# A minibinder for UDP-N-acetylglucosamine acyltransferase

The target was UDP-N-acetylglucosamine acyltransferase from Microbacteriaceae, possibly a single domain of it.

Target sequence: MELAGRGVTIGNRNVIREYAQIHQGWKSTTAVGDDAFIMNQVYVAHDCTLGDGVTLASSVLLAGHVTVGTNANLGLGTSVHQGRYIGASAMVGMSSVVTRDIPPFAKAYGSPARVVGANVVGMRRGGIVEEAVVALSALYESDDGPEALSGFSQTDGISEAVIAWQERHGPVESTIG

Starting binder: FSIDVDVEEDDKELTVDIKVEFDYSGMSDKEIMESNFEAMDIIQDIPDAARAAAGGRTLNVSV

Computed backbone of the complex, before any changes:
Amino acid sequence: MELAGRGVTIGNRNVIREYAQIHQGWKSTTAVGDDAFIMNQVYVAHDCTLGDGVTLASSVLLAGHVTVGTNANLGLGTSVHQGRYIGASAMVGMSSVVTRDIPPFAKAYGSPARVVGANVVGMRRGGIVEEAVVALSALYESDDGPEALSGFSQTDGISEAVIAWQERHGPVESTIG
Amino acid sequence: FSIDVDVEEDDKELTVDIKVEFDYSGMSDKEIMESNFEAMDIIQDIPDAARAAAGGRTLNVSV
Repeated sequence: MELAGRGVTIGNRNVIREYAQIHQGWKSTTAVGDDAFIMNQVYVAHDCTLGDGVTLASSVLLAGHVTVGTNANLGLGTSVHQGRYIGASAMVGMSSVVTRDIPPFAKAYGSPARVVGANVVGMRRGGIVEEAVVALSALYESDDGPEALSGFSQTDGISEAVIAWQERHGPVESTIG
Repeated sequence: FSIDVDVEEDDKELTVDIKVEFDYSGMSDKEIMESNFEAMDIIQDIPDAARAAAGGRTLNVSV
């Protein structure tokens, strides 16, 4: 509604399947970039931002204010809680429930979803240098997992996505020697 | 698991249906998770390939 809403923007070359719903934003415009696949019965609530090339398989449900990073791939039936951030090129396994932010290039699975590794295939498809692939893989397979990414300084090939994550999760955690 | 890709096309549309069938018999929870991701890894390129093949036709893709 024009009196209460901020509308929807949808970019180019998107595939949007039957019964998908995309709701206008209230505080910001609900935005969909280019080259997305938004499959059957996907629900995109108000104020979401979907990057270029995202894949939302059938019955994915995004609550309000969700951000899905460029090339992220959410498996069939996954739901994402309000305000969550799915990092660029993350892969979320089918039927997961995302209750916490998912860092870029992560694989996450379960209800609630947990990071279980790195999206190595996706990183290599995106031309990420092997040094960065190895570093992120080791980080995400460690017990310190996604929490350690906030201090991660690797920049080659992944810098924009890591910077976006760090800006959202801040440098509020200080190094304590 | 098995993946079947059904393609239907005419002058106006290209439809690609990706069917994944899992058999979890005898699998641990970890193996089930790994099978889920292995299937996703295999099929993730198909939507983009279908877009390229559509050539301006209407594209329908589902998983």

All structures and effects here were computed, not measured, by comparing predicted interfaces.

## The middle of the binder's helix

The first mutant put tryptophan in place of the binder's Phe37, and predicted affinity fell sharply. The phenylalanine had rested on the target's Met91, Gly93, Lys107, Ala108, Tyr109 and Val116, a patch perhaps too tight for a larger ring. The mutant could not be placed reliably, so the starting design remained the incumbent, the best so far.

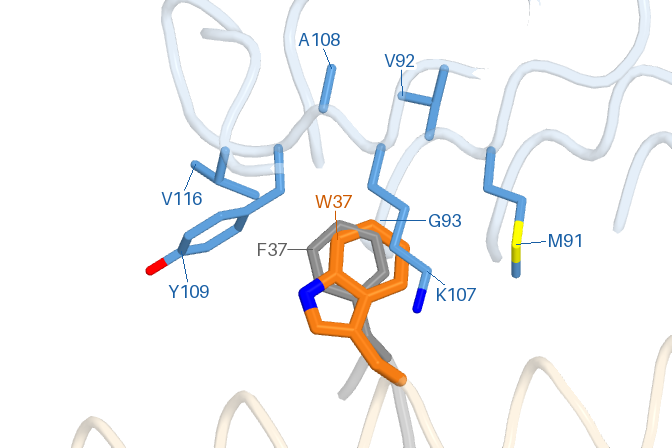
Tryptophan in place of binder Phe37 near target Met91 and Tyr109, with the old side chain gray, the new one orange and the target's residues blue. Each close-up shows one of several predicted models, with close polar atoms joined by dashes; a bond that most other predictions lack is treated as absent in the text.

Histidine in place of Phe37, with phenylalanine in place of Asp41, was computed to be unfavorable and was dropped. The pair made position 37 more polar and removed an acid beside the target's Val121. With no dependable binding geometry, neither could be singled out.

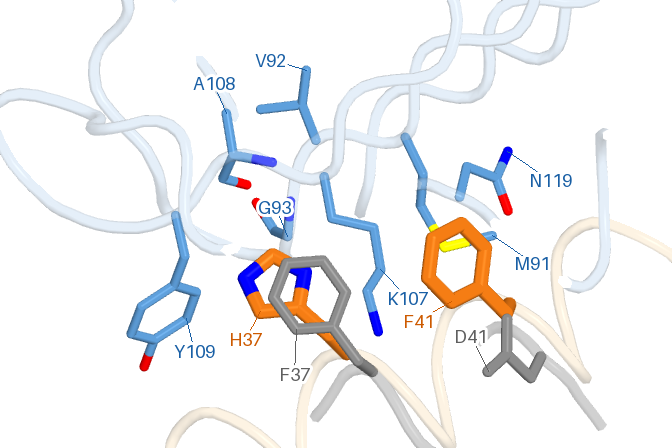
Histidine at 37 and phenylalanine at 41, laid onto the earlier pose near target Lys107, Tyr109 and Asn119.

Leucine in place of Asn36 and methionine in place of Gln44 left the binder less likely to bind, by the model. The original amides had hydrogen-bonded to the target's Met94 backbone and Arg125, respectively. Hydrophobic replacements are poorly suited to that work, and this discarded mutant's position was uncertain.

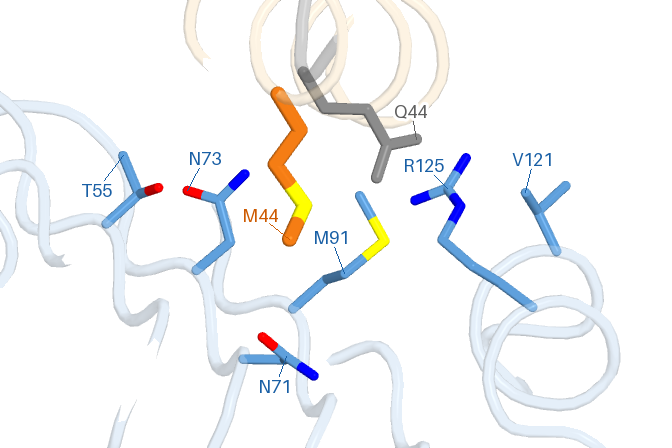
Methionine in place of binder Gln44 near target Asn73, Val121 and Arg125.

Valine in place of Asn36 was predicted to be damaging on its own. It too gave no trustworthy complex and was rejected. Like leucine, valine lacks a hydrogen-bonding side chain, suggesting that the link to the target's Met94 mattered.

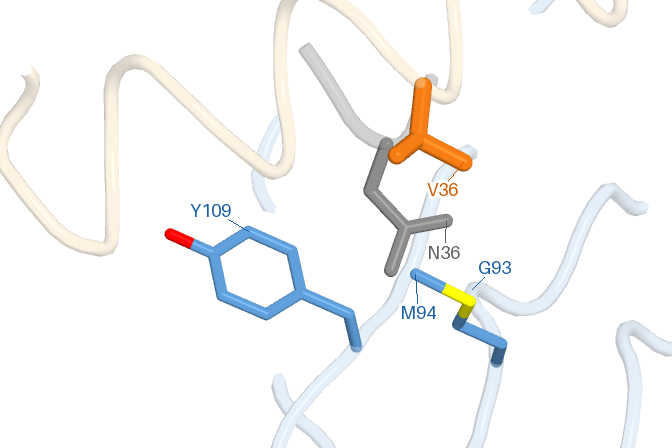
Valine in place of binder Asn36 beside target Gly93, Met94 and Tyr109.

## Around the target's Val15 and Asp35

With aspartate in place of Arg51, predicted affinity fell. This helix arginine had hydrogen-bonded to the backbone of the target's Arg13 and Asp35 and leaned on its Phe37. A short acid probably could not reach those partners and might be repelled by Asp35. The mutant's placement was unresolved, and the arginine stayed.

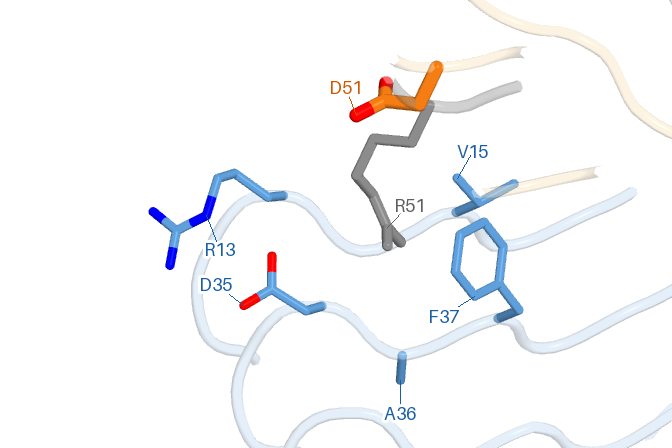
Aspartate in place of binder Arg51 near target Arg13, Asp35 and Phe37.

Methionine in place of Leu59, in the binder's third strand, was expected to hurt. Leucine had sat against the target's Val15, and a more flexible chain may have fitted less snugly. No reliable structure was available to confirm this, and leucine was kept.

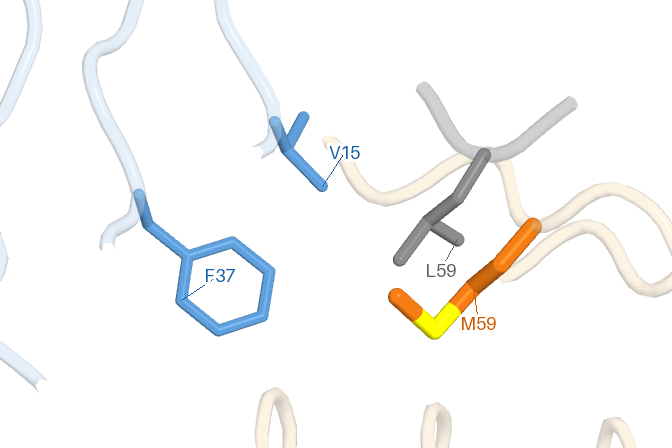
Methionine in place of binder Leu59 beside target Val15 and Phe37.

## Along the helix face

Glutamine in place of Phe37, glutamate in place of Gln44 and tryptophan in place of Pro47 made binding far less likely, by the model. This rejected trio put a polar group on a largely hydrophobic patch, changed a partner of the target's Arg125, and added bulk where proline had met the target's Phe37. No clear arrangement emerged to separate their effects.

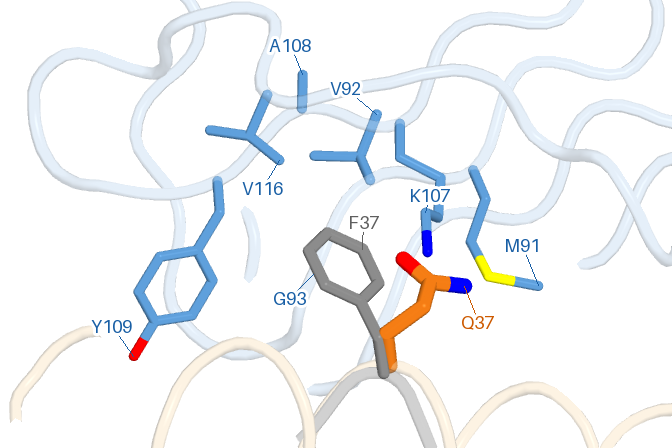
Glutamine in place of binder Phe37, laid onto the earlier pose near target Met91, Tyr109 and Val116.

The next mutant had valine in place of Ile32, tyrosine in place of Phe37 and serine in place of Asp48, and was computed to be strongly unfavorable. Ile32 had only grazed the target's Tyr109, so the added hydroxyl or the loss of Asp48's salt bridge to the target's Arg125 seemed likelier causes. The complex was uncertain, and the incumbent stood.

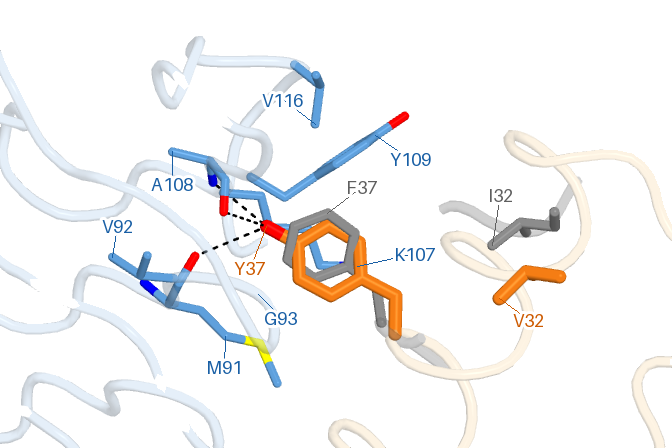
Tyrosine at 37 and valine at 32 near target Lys107, Tyr109 and Val116.

Predicted affinity dropped with glutamate in place of Asp48, tryptophan in place of Arg51 and phenylalanine in place of Leu59. Glutamate preserved the charge, but tryptophan was unlikely to reproduce arginine's hydrogen bonds, and phenylalanine may have crowded the target's Val15. The mutant had no convincing placement and was set aside.

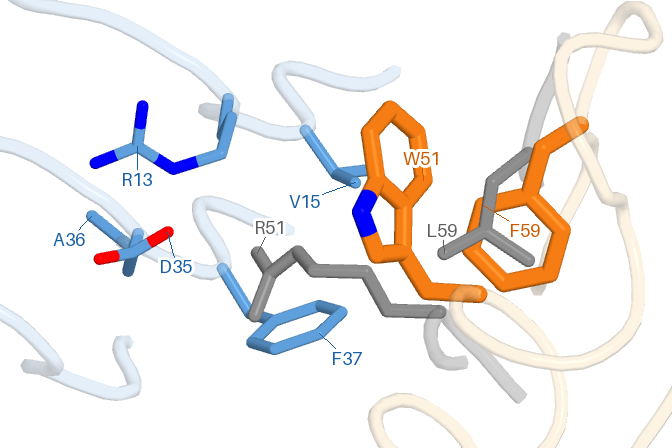
Tryptophan at 51 and phenylalanine at 59 near target Val15, Asp35 and Phe37.

Isoleucine in place of Phe37 was predicted to be damaging and was not kept. Its contacts could not be trusted, but hydrophobicity alone seemed insufficient here. Branching next to the backbone may have suited the helix or the target's patch poorly.

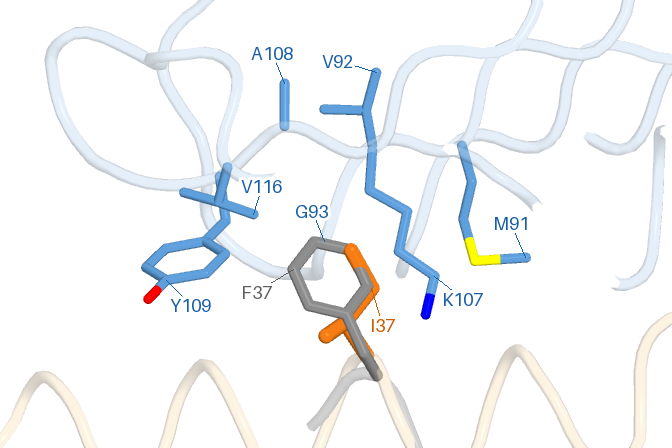
Isoleucine in place of binder Phe37 near target Met91, Lys107 and Tyr109.

Valine in place of Met33, together with serine in place of Met40, was expected to hurt. Met33 had covered the target's Tyr109 and Val116, and Met40 its Gly75 and the stretch from Met91 to Met94. Shorter side chains probably left gaps, though the modelled complex was too doubtful to show them. Both methionines stayed.

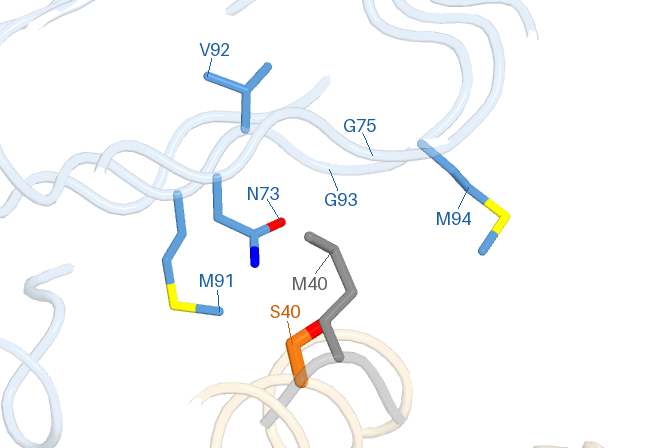
Serine in place of binder Met40 near target Gly75, Met91 and Met94.

## The binder's strands

Proline in place of Val61 lowered predicted affinity. This third-strand valine had touched the target's Phe37 and made a backbone hydrogen bond to its Arg17. Proline lacks a backbone NH and tends to distort strands, which may explain why this rejected mutant had no well-defined position.

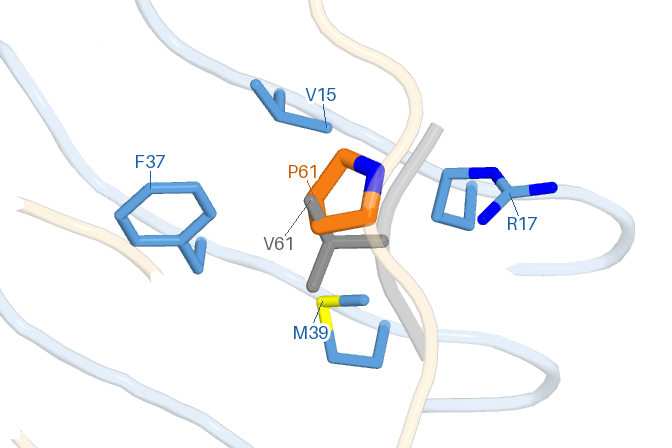
Proline in place of binder Val61 near target Arg17, Phe37 and Met39.

Threonine in place of the neighboring Ser62 raised predicted affinity. Serine had only brushed the target's Arg17, Met39 and Asn40, whereas threonine hydrogen-bonded to its Asn40 and Ser58. Threonine favors strands and may have held its hydroxyl more steadily. This mutant became the incumbent.

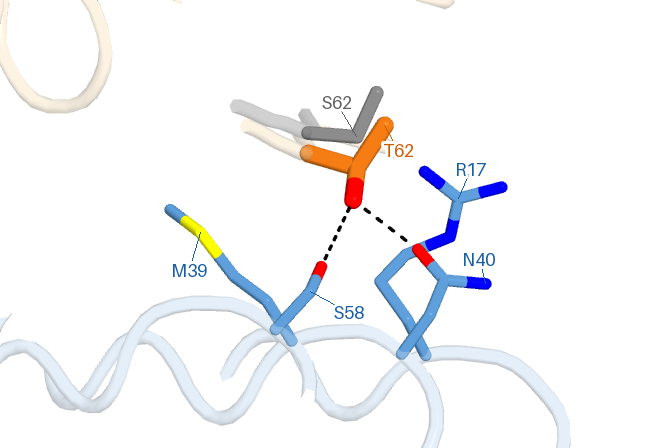
Threonine in place of binder Ser62 beside target Asn40 and Ser58.

Proline in place of Val20, in the second strand, was computed to be favorable and was carried forward. Valine had made no consistent target contact, and proline merely skimmed the target's Leu76, while the binder's Met40 gained contact with the target's Asn73. These small changes did not clearly explain the result.

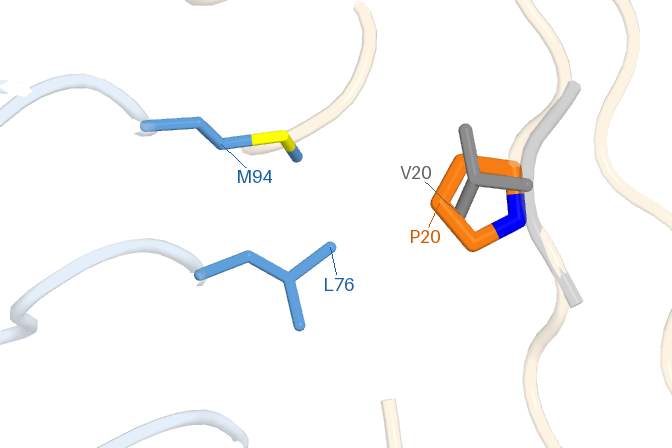
Proline in place of binder Val20 near target Leu76 and Met94.

Lysine in place of Ile32 and lysine in place of Asn60 made the design more likely to bind, by the model, and both were adopted. Position 32 still hardly reached the target's Tyr109. Lys60 kept asparagine's contact with the target's Arg17 and added a salt bridge to its Glu18, a plausible but unisolated benefit. Elsewhere, the binder's Arg51 gained a hydrogen bond to the target's Ala36 backbone, while Gln44 lost its bond to the target's Arg125.

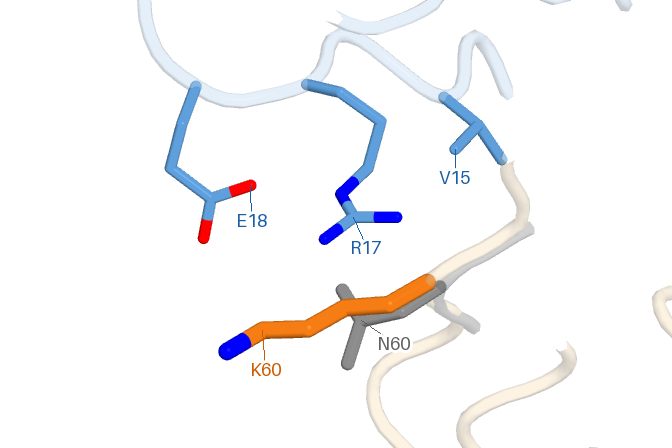
Lysine in place of binder Asn60 beside target Arg17 and Glu18.

Histidine in place of Gln44, leucine in place of Val61 and glutamate in place of Val63 were together predicted to be damaging. Each made new contacts with the target: His44 hydrogen-bonded to Arg125, Leu61 reached Met39, and the terminal Glu63 touched Ala57. However, the binder's Thr62 lost its bond to Asn40, Arg51 its bond to Ala36, and Leu59 its contact with Val15. Those losses may have outweighed the gains, and the incumbent remained.

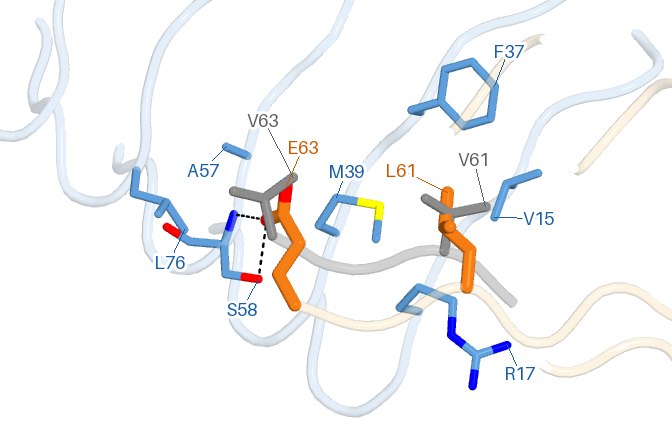
Glutamate at 63 and leucine at 61 near target Met39, Ala57 and Ser58.

## The helix against the target's Phe37 and Tyr109

With methionine in place of Arg51, predicted affinity declined. Methionine still touched the target's Phe37 but lost the hydrogen bonds to the backbone of its Arg13, Asp35 and Ala36. Arginine was retained, its polar tip apparently supplying what length alone could not.

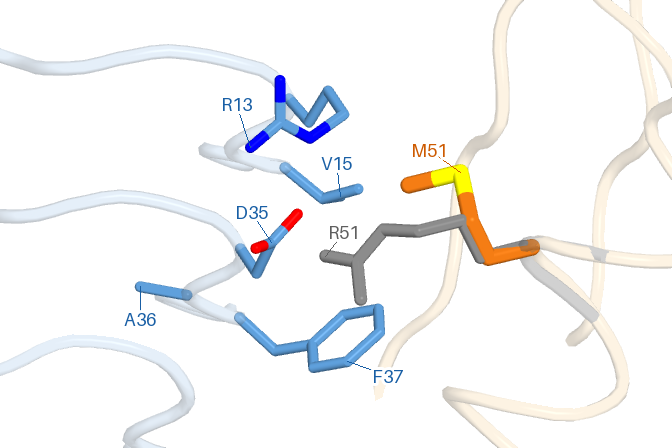
Methionine in place of binder Arg51 near target Arg13, Asp35 and Phe37.

Glutamate in place of Asp29, leucine in place of Phe37 and valine in place of Ala52 were predicted to be advantageous, giving a new incumbent. Positions 29 and 52 had no persistent target contacts before or after, and Leu37 kept only the target's Lys107 and Tyr109. The binder's Met40 lost some contacts, but Gln44 gained a hydrogen bond to the target's Asn119 and contact with Val121, and Leu59 reached the target's Phe37. A smaller residue at 37 may have let the helix settle differently, though no mutation was tested alone.

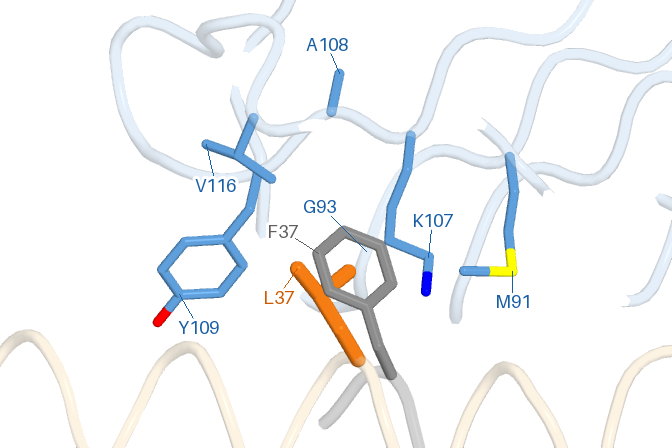
Leucine in place of binder Phe37 near target Lys107 and Tyr109.

Methionine in place of Pro47 was computed to be unfavorable and was dropped. It extended proline's contact with the target's Phe37 to Met39 and Thr55. Yet the binder's Asp41 lost a salt bridge to the target's Lys107, Leu37 left Tyr109, and Pro20 left Met94, suggesting that the longer side chain shifted the binder.

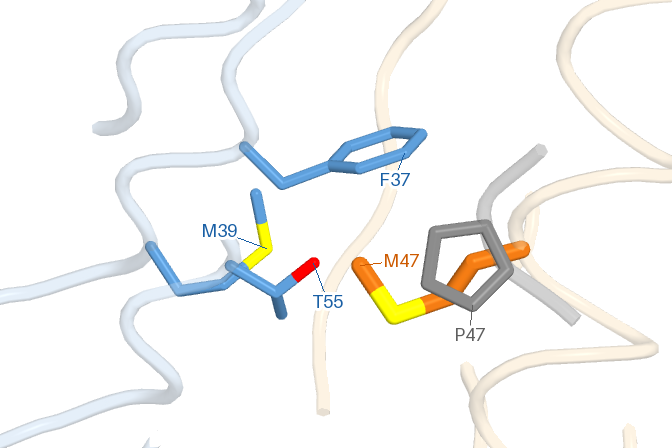
Methionine in place of binder Pro47 near target Phe37, Met39 and Thr55.

## The whole interface

The best design carried Pro20, Glu29, Lys32, Leu37, Val52, Lys60 and Thr62. It was far more likely to bind than the start, by the model, and its interface was confidently predicted.

Final binder: FSIDVDVEEDDKELTVDIKPEFDYSGMSEKEKMESNLEAMDIIQDIPDAARVAAGGRTLKVTV

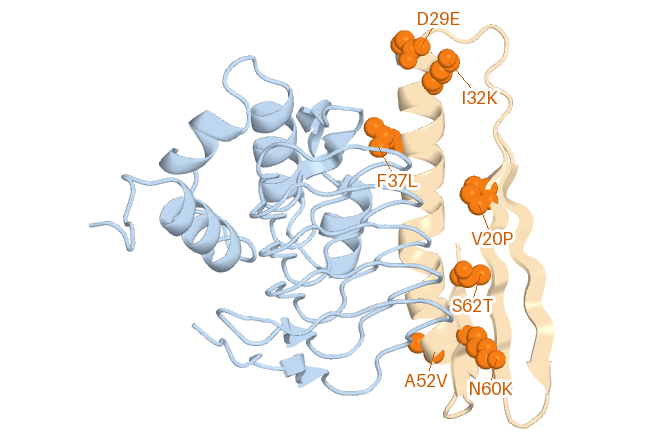
The final complex, with the target pale blue, the binder pale orange and side chains that differ from the start as orange spheres.

The predictions favored hydrophobic binder residues over the target's Met91, Met94 and Tyr109: Phe22, Met33, Met40, and leucine or phenylalanine at 37. Polar helix residues surrounded them, with Asn36 bonding to the target's Met94 backbone, Asp41 pairing with its Lys107, Gln44 reaching its Asn119, and Asp45 and Asp48 meeting its Arg125. Arg51 supplied hydrogen bonds to the target's backbone around Asp35.

In the binder's third strand, the model preferred Leu59 and Val61 against the target's Phe37, and Thr62 bonded to its Asn40 and Ser58. Lys60 lay along the target's Arg17, though the Glu18 salt bridge did not persist in the final model.

The predictions argued against larger, polar or beta-branched residues at binder position 37, replacing Asn36 or Arg51 with hydrophobic residues, shortening both methionines, and proline at 61. They also disfavored mutants that gained local contacts while loosening established ones elsewhere.